# Mutating a minibinder against a Streptomyces enamine/imine deaminase

The target is an enamine/imine deaminase from Streptomyces.

Target sequence: MNGTRHLIGSGSPLEPEIGFSRAVRVGPYVAVAGTAPIGDDGATVGPGDVHAQTVRCLDIAERALEAAGASLDDVVRTRIMLTDVTTWREAARAHGERFASVRPVTTFVEVSRFIDPAWLVEVEVDAVLP

Starting binder sequence: GLRFVMYYRYQFEYDDGDTVTVSFEAYVDDDGETVYLEKIKIKSSPDVSEDDVEEVFEEAVEAAKKAVLALAR

This is the structural model for those sequences.
């Protein structure tokens, strides 16, 4: 079988400069980059609200998955990174709303900070198409 | 007006390691329904036939249009 690789961008001119993509698909495997809770206007969604920020991250990841031909139903791994891990239950609530039946492998972990201090959470997802 | 959506790159690799790579910038119009592809670049291994390059290019364009429309929603 011949192989395909898709690099799906996000429009940032930094992507070719630094060498990164929004999502990469190789055959049935899709990786979605670390995703911050950025609104359509570039401002942070849900300031101070971990649940709202997690929902937004998952909405953005879903669009990236769809651009790669996948969906949230194909997700096998999530990684939830938080600036304050004691808030993990708020992120878990948002995660459960989307993944209760899919049940991917999941990590919750604390990081010291993100690029924008208003971001309380970032999400990475991996998916495998059938 | 046109809205920039993404940079896109599609690479096809044959069993012998030869490749065809197509990249471009993708835009949608104000209605979000018409896809425009600009700055198209095609790179192929020397042994790949022109017919095969054209086939991969057509696949890349189709995949890119689907991706752009999903992101633009």
């Amino acid at each position: 079988m011949n192989g395909t690789r898709h690099l799906i961008g996000s429009g940032s001119p930094l992507e070719p400069e630094i060498g990164f993509s929004r999502a990469v698909r190789v055959g049935p495997y899709v990786a979605v980059a670390g995703t911050a809770p950025i609104g359509d206007d570039g401002a942070t969604v849900g300031p101070g609200d971990v649940h709202a920020q997690t929902v937004r991250c998952l909405d953005i990841a879903e669009r990236a998955l769809e651009a790669a031909g996948a969906s949230l139903d194909d997700v096998v791994r999530t990684r939830i990174m938080l600036t304050d891990v004691t808030t993990w239950r708020e992120a878990a609530r948002a995660h459960g709303e989307r993944f209760a039946s899919v049940r991917p492998v999941t990590t919750f972990v604390e990081v010291s900070r993100f690029i924008d201090p208003a971001w309380l959470v970032e999400v990475e997802v991996d998916a495998v198409l059938p | 007006g046109l809205r920039f959506v993404m940079y896109y790159r599609y690479q096809f690799e044959y069993d012998d390691g030869d490749t065809v790579t197509v990249s471009f910038e993708a835009y949608v119009d104000d209605d979000g329904e018409t896809v425009y592809l600009e700055k198209i670049k095609i790179k192929s291994s020397p042994d790949v036939s022109e017919d095969d390059v054209e086939e991969v290019f057509e696949e890349a364009v189709e995949a890119a249009k689907k991706a752009v429309l999903a992101l633009a929603r």

All structures and effects on binding are computed, not measured, and may be mistaken.

## R9A

R9A is expected to leave binding about the same. Binder Arg9, in the first strand, forms a backbone hydrogen bond with target Leu7 and rests against that residue. Alanine keeps both interactions, which suggests that the long, charged side chain adds little. The starting design remains the parent, the best design so far and the basis of the next candidate.

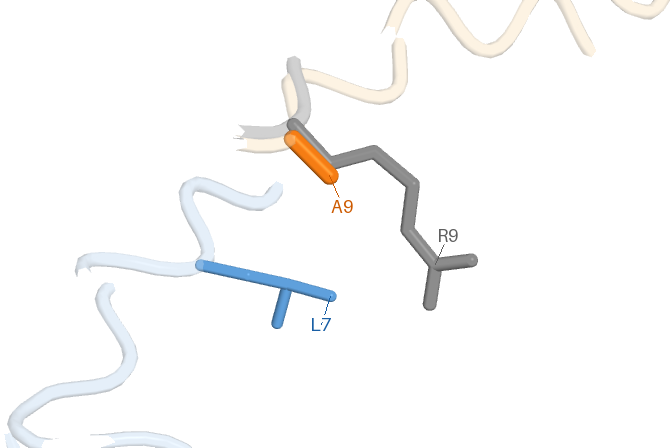
R9A beside target Leu7, with the old side chain in gray, the new one in orange and the target in blue. Dashes in these pictures mark polar contacts in a single prediction; the discussion ignores those that don't recur across predictions.

## Y8N, R9S, Q11H and F12T

Together, Y8N, R9S, Q11H and F12T are expected to hurt badly. In the parent's first strand, Tyr8 hydrogen-bonds to target His6 and touches Ile8, while binder Phe12 lies against target Asn2 and Thr4. Between them, Arg9 and Gln11 pair with the target backbone at Leu7 and Arg5. The candidate cannot be placed reliably on the target and is dropped. Losing two aromatic rings is a plausible cause, though no mutation is isolated.

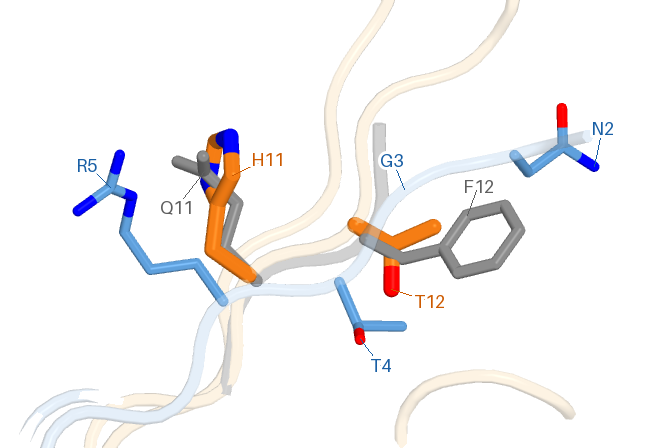
F12T and Q11H laid onto the parent's pose, near target Asn2, Gly3, Thr4 and Arg5.

## M6D, E13G, A63I and L71F

The combination of M6D, E13G, A63I and L71F is expected to hurt greatly. The parent's strand touches target Gly9 through Met6 and pairs with target Gly3 through Glu13. On its helix, Ala63 grazes target His6 and Leu71 meets target Arg63 and Ala67. No dependable complex emerges, and the parent stays. Aspartate and glycine both favor strands poorly, but the helix mutations could also contribute.

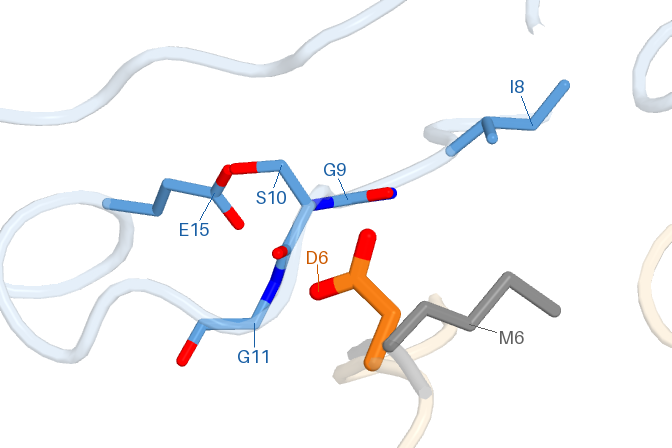
M6D superimposed on the parent's pose, with target Ile8 to Gly11 and Glu15.

## F12V and A70D

F12V with A70D is expected to hurt severely. Valine shortens the binder side chain that meets target Asn2 and Thr4. Aspartate puts a negative charge where the helix's Ala70 sits against target Glu66 and Ala67, so repulsion from the glutamate is possible. The candidate's placement is too uncertain to confirm this, and neither mutation is kept.

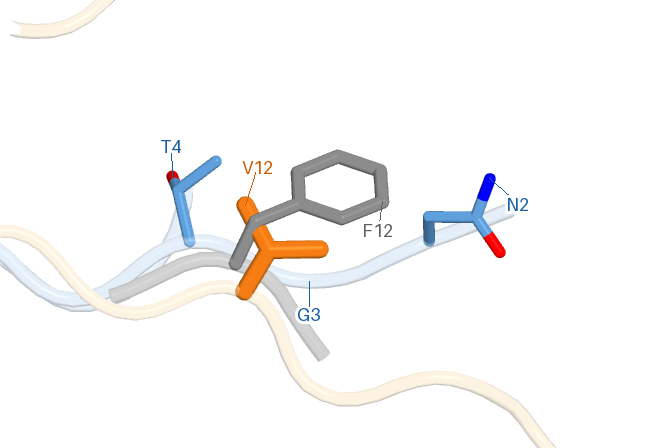
F12V laid onto the parent's pose beside target Asn2, Gly3 and Thr4.

## F4Y, M6K, A63G and L71K

This candidate carries F4Y, M6K, A63G and L71K, which are expected to hurt substantially. Binder Phe4, in the loop before the strand, originally contacts target Gly11. The lysines replace nonpolar side chains that meet target Gly9, Arg63 and Ala67, and glycine at binder position 63 may loosen the helix. With no trustworthy arrangement of the two chains, these effects cannot be separated. The parent is retained.

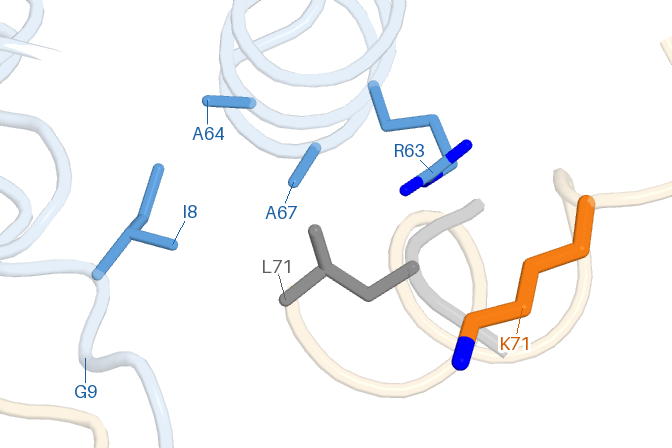
L71K overlaid on the parent's pose, among target Ile8, Gly9, Arg63, Ala64 and Ala67.

## Y7L and E13K

Y7L and E13K together are expected to help. Both strand positions keep their backbone hydrogen bonds, to target Gly9 and Gly3 respectively. Binder Leu7 still touches target Pro16 but gives up the tyrosine's contact with Gly11, while binder Met6 gains a contact with target Ile8.

Lys13 makes no new contact, although reversing a charge on this acidic binder may improve its electrostatics. Neither mutation can take the credit alone, and both pass into the new parent.

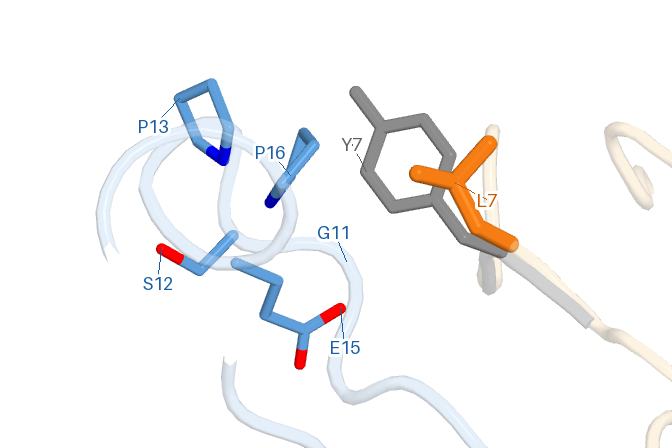
Y7L beside target Gly11, Ser12, Pro13, Glu15 and Pro16.

## Q11A, F12M, L71F and R73K

Introducing Q11A, F12M, L71F and R73K is expected to hurt heavily. The first two alter the strand where it meets target Asn2, Thr4 and Arg5. The others alter the binder's far end, where Leu71 rests on target Arg63 and Ala67 and Arg73 forms a salt bridge with target Glu66 in the starting design. The candidate has no reliable placement, so the contacts cannot identify the cause. It is discarded.

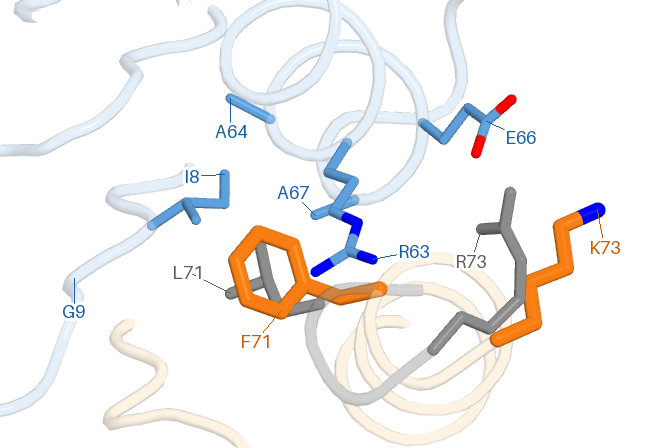
L71F and R73K with target Arg63, Ala64, Glu66 and Ala67, alongside Ile8 and Gly9.

## F12K

On its own, F12K is expected to hurt. The binder's phenyl ring lies against target Asn2 and Thr4, whereas lysine only brushes that stretch. Binder Tyr10 picks up a contact with target Thr4, but binder Val5 loses its backbone bond to target Gly11, and Met6 leaves target Ile8 and Gly9. In this parent, the ring appears to influence how the whole strand sits. Phe12 stays in place.

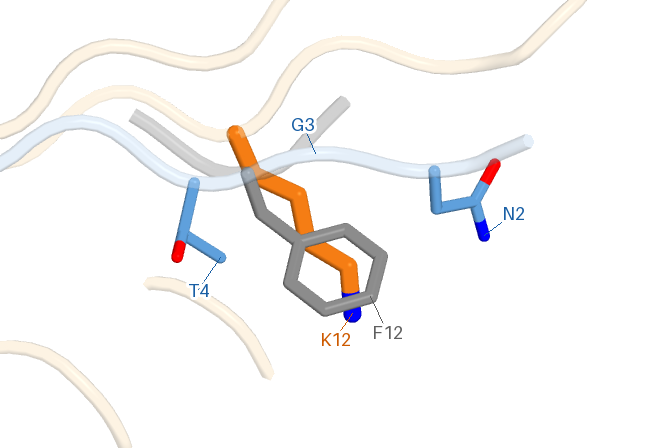
F12K opposite target Asn2, Gly3 and Thr4.

## Q11E and K13E

The pair Q11E and K13E is expected to hurt sharply. These binder positions pair with the backbone of target Arg5 and Gly3, and their side chains are neighbors on one face of the strand. Two glutamates there may repel each other, though the candidate's position on the target is too doubtful to show what happens. The parent is unchanged.

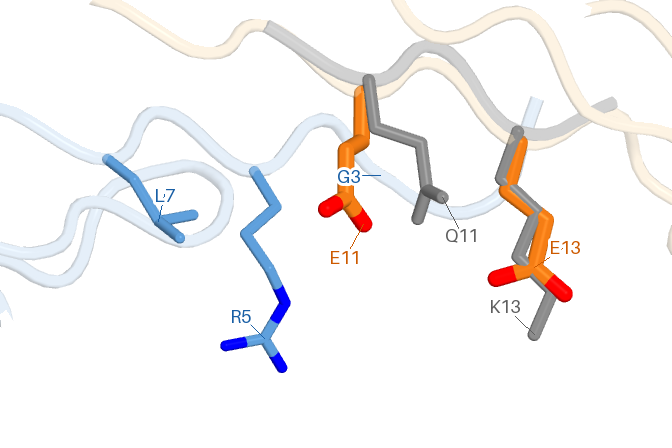
Q11E and K13E alongside target Gly3, Arg5 and Leu7.

## L7Y, R9Q, Q11E and F12K

As a group, L7Y, R9Q, Q11E and F12K are expected to help. Backbone bonds to target Gly9, Leu7 and Arg5 all persist. The restored binder Tyr7 leans on target Gly9, where leucine touched Pro16, and Gln9 keeps arginine's contact with target Leu7. Binder Phe4 gains target Ser10, and binder Tyr10 gains target Thr4.

Lys12 again makes only glancing contact, and the same Val5 and Met6 interactions disappear, so the contacts do not fully explain the gain. Binder Glu11 now has Lys13 as its neighbor and lies opposite target Arg5, a setting that may suit a negative charge. All four mutations are carried forward.

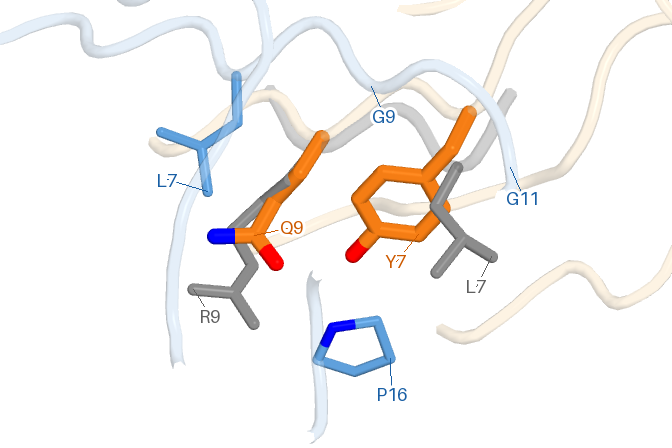
L7Y and R9Q with target Leu7, Gly9, Gly11 and Pro16.

## Y7E and E11G

Y7E combined with E11G is expected to hurt a great deal. Both binder positions form backbone hydrogen bonds, to target Gly9 and Arg5, and the tyrosine also rests against Gly9. Removing the ring while making the strand more flexible may undermine this pairing. No convincing complex is predicted, and the parent stands.

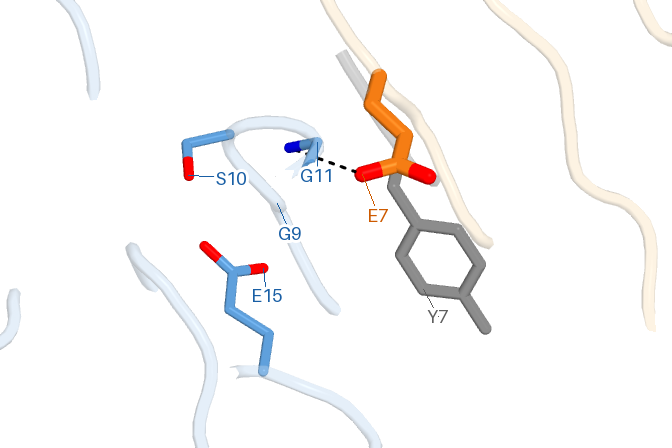
Y7E near target Gly9, Ser10, Gly11 and Glu15.

## F4P and Q9I

Jointly, F4P and Q9I are expected to hurt severely. In the parent, Phe4 covers target Ser10 and Gly11, and Gln9 pairs with target Leu7. Proline removes the aromatic surface and constrains the loop, while isoleucine adds a branch close to the strand backbone. Either might explain why the candidate finds no clear placement, and it is set aside.

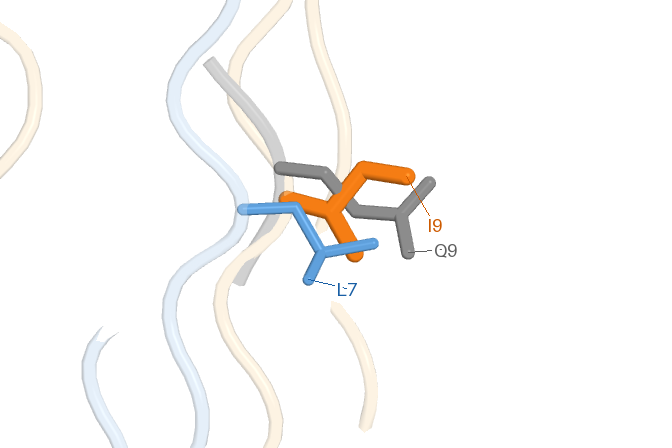
Q9I next to target Leu7.

## K12Y and D18S

K12Y with D18S is expected to hurt. Binder Tyr12 settles against target Thr4, which lysine scarcely reached, and the binder's far end gains contacts with target Arg63 and Ala67. Binder Tyr7, however, stops leaning on target Gly9. Position 18, in the binder's second strand, has no persistent target contact before or after. The contacts leave the decline unexplained, and the parent is kept.

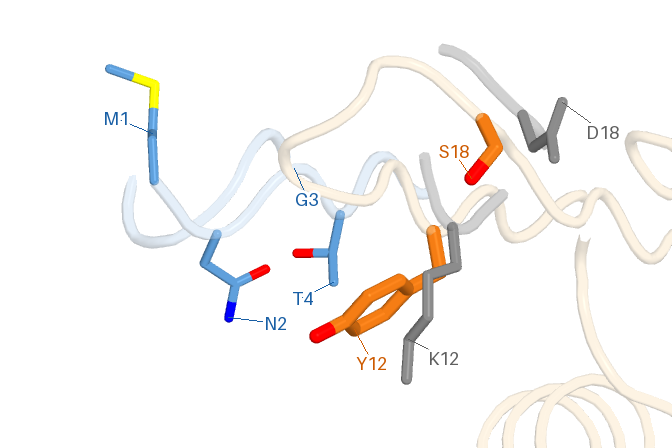
K12Y and D18S, shown with target Met1 to Thr4.

## F4M, E11K, A70S and R73Q

The set F4M, E11K, A70S and R73Q is expected to hurt greatly. It removes the binder's ring beside target Ser10 and Gly11, places a positive charge opposite target Arg5, and adds a hydroxyl where Ala70 meets target Glu66. Replacing binder Arg73 could ease repulsion from nearby target Arg63, but any such benefit appears to be outweighed. The candidate cannot be positioned with confidence and goes no further.

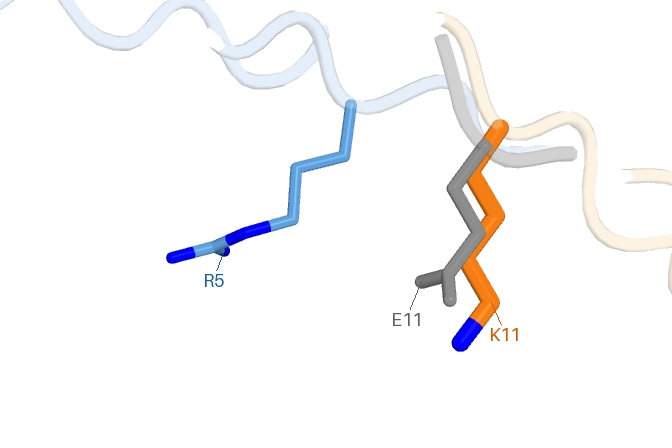
E11K opposite target Arg5.

## A63F

The single mutation A63F is expected to help. Ala63, on the binder's helix, hardly reaches target His6. Phenylalanine extends to target His6, Ile8, Arg25 and Ala68, apparently filling a space between the target's strands and helix. A flat, nonpolar ring suits the aliphatic side chains there and can lie against histidine or arginine.

The strand adjusts as well. Binder Val5 regains its backbone bond to target Gly11, and Tyr7 shifts its packing from target Gly9 to Gly11 and Ser12. Binder Phe4 and Leu71 lose contact with target Gly11 and Arg63, respectively. This candidate becomes the parent.

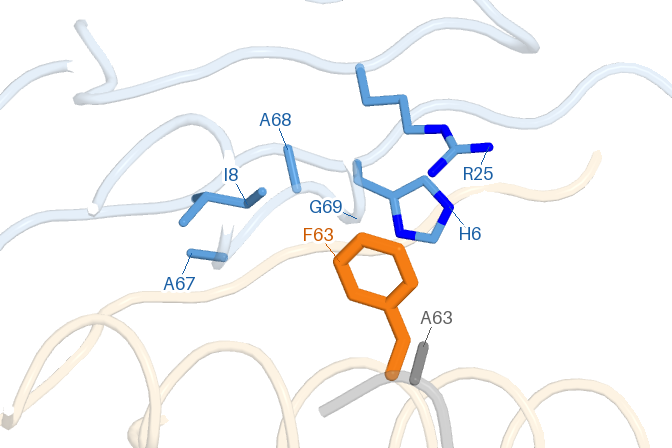
A63F among target His6, Ile8, Arg25, Ala67, Ala68 and Gly69.

## E38G

E38G is expected to hurt badly. Glu38 lies in the binder's third strand and has no lasting contact with the target, yet the candidate yields no dependable complex. Direct contacts do not explain this. Glycine may destabilize the sheet that supports the binding strand, and the mutation is not kept.

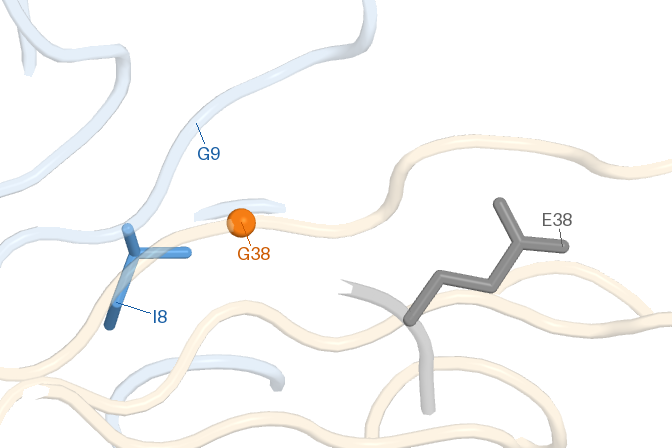
E38G laid onto the parent's pose, with target Ile8 and Gly9.

## Q9V

By itself, Q9V is expected to hurt. Valine preserves both the backbone bond and the packing with target Leu7. Elsewhere, binder Tyr8 gains packing against target His6, while binder Tyr7 loses target Pro13. A side chain branched near the backbone may subtly shift the strand, which would also fit the candidate containing Q9I, but the local contacts give no clear reason. The parent keeps Gln9.

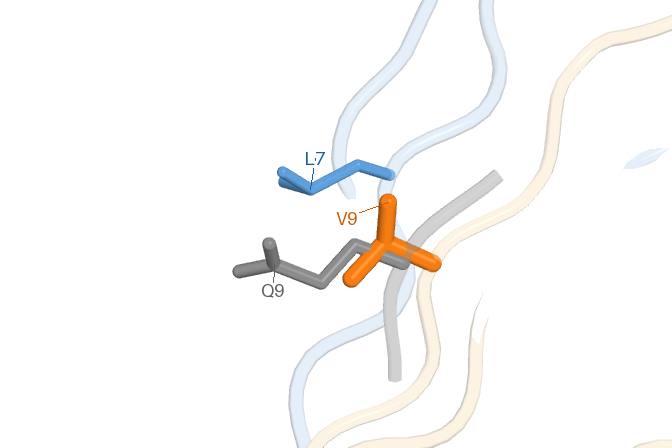
Q9V beside target Leu7.

## D15Y and A67F

Taken together, D15Y and A67F are expected to hurt substantially. In the loop after the strand, binder Tyr15 keeps aspartate's hydrogen bond and packing with target Met1. On the helix, binder Phe67 reaches beyond target Ala67 to Ala68 and Gly69.

Although some strand and loop contacts are gained, binder Val5 loses its bond to target Gly11, and Tyr7 retreats from target Gly11 and Ser12 to Gly9. A second ring one turn from Phe63 may displace the binder, though D15Y cannot be excluded. Neither mutation is adopted.

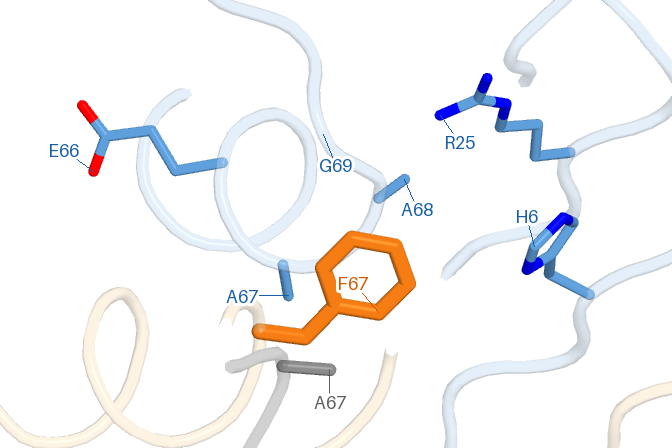
A67F with target His6, Arg25 and Glu66 to Gly69.

## The resulting design

The best design is the A63F candidate, which is predicted to bind far better than the start. It carries R9Q, Q11E, F12K, E13K and A63F, with position 7 returned to tyrosine.

Final binder sequence: GLRFVMYYQYEKKYDDGDTVTVSFEAYVDDDGETVYLEKIKIKSSPDVSEDDVEEVFEEAVEFAKKAVLALAR

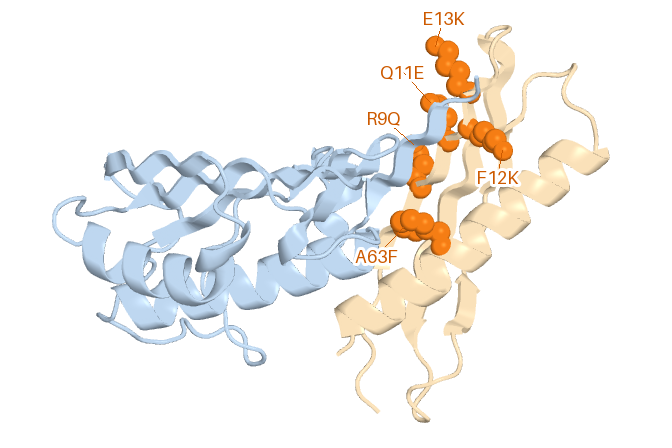
The whole final complex, with the target in pale blue, the binder in pale orange and side chains that differ from the start as orange spheres.

## What this target wants from a binder

The predictions favor an extended segment whose backbone, at binder positions 5, 7, 9, 11 and 13, pairs with target Gly11, Gly9, Leu7, Arg5 and Gly3. Aromatic side chains accompany it: binder Phe4 on target Ser10, Tyr7 on the target's Gly11 to Pro16 region, Tyr8 on target His6 and Ile8, and Tyr10 on target Thr4 and His6. Leucine is also tolerated at binder position 7.

Binder position 9 accepts arginine, alanine or glutamine, while valine is disfavored. Glu11, Lys12 and Lys13 are best treated as a set, since Lys12 is expected to hurt when introduced alone, as are paired glutamates at 11 and 13.

On the binder's helix, the clearest predicted preference is for phenylalanine at 63, against target His6, Ile8, Arg25 and Ala68. The favored design keeps small alanines at 67 and 70 and a leucine at 71, all around target Ala67. Added bulk or polarity at these three positions appears only in poorly faring candidates, although always alongside other mutations. The predictions also argue against introducing glycine into the binder's strands, even at a position with no steady contact with the target.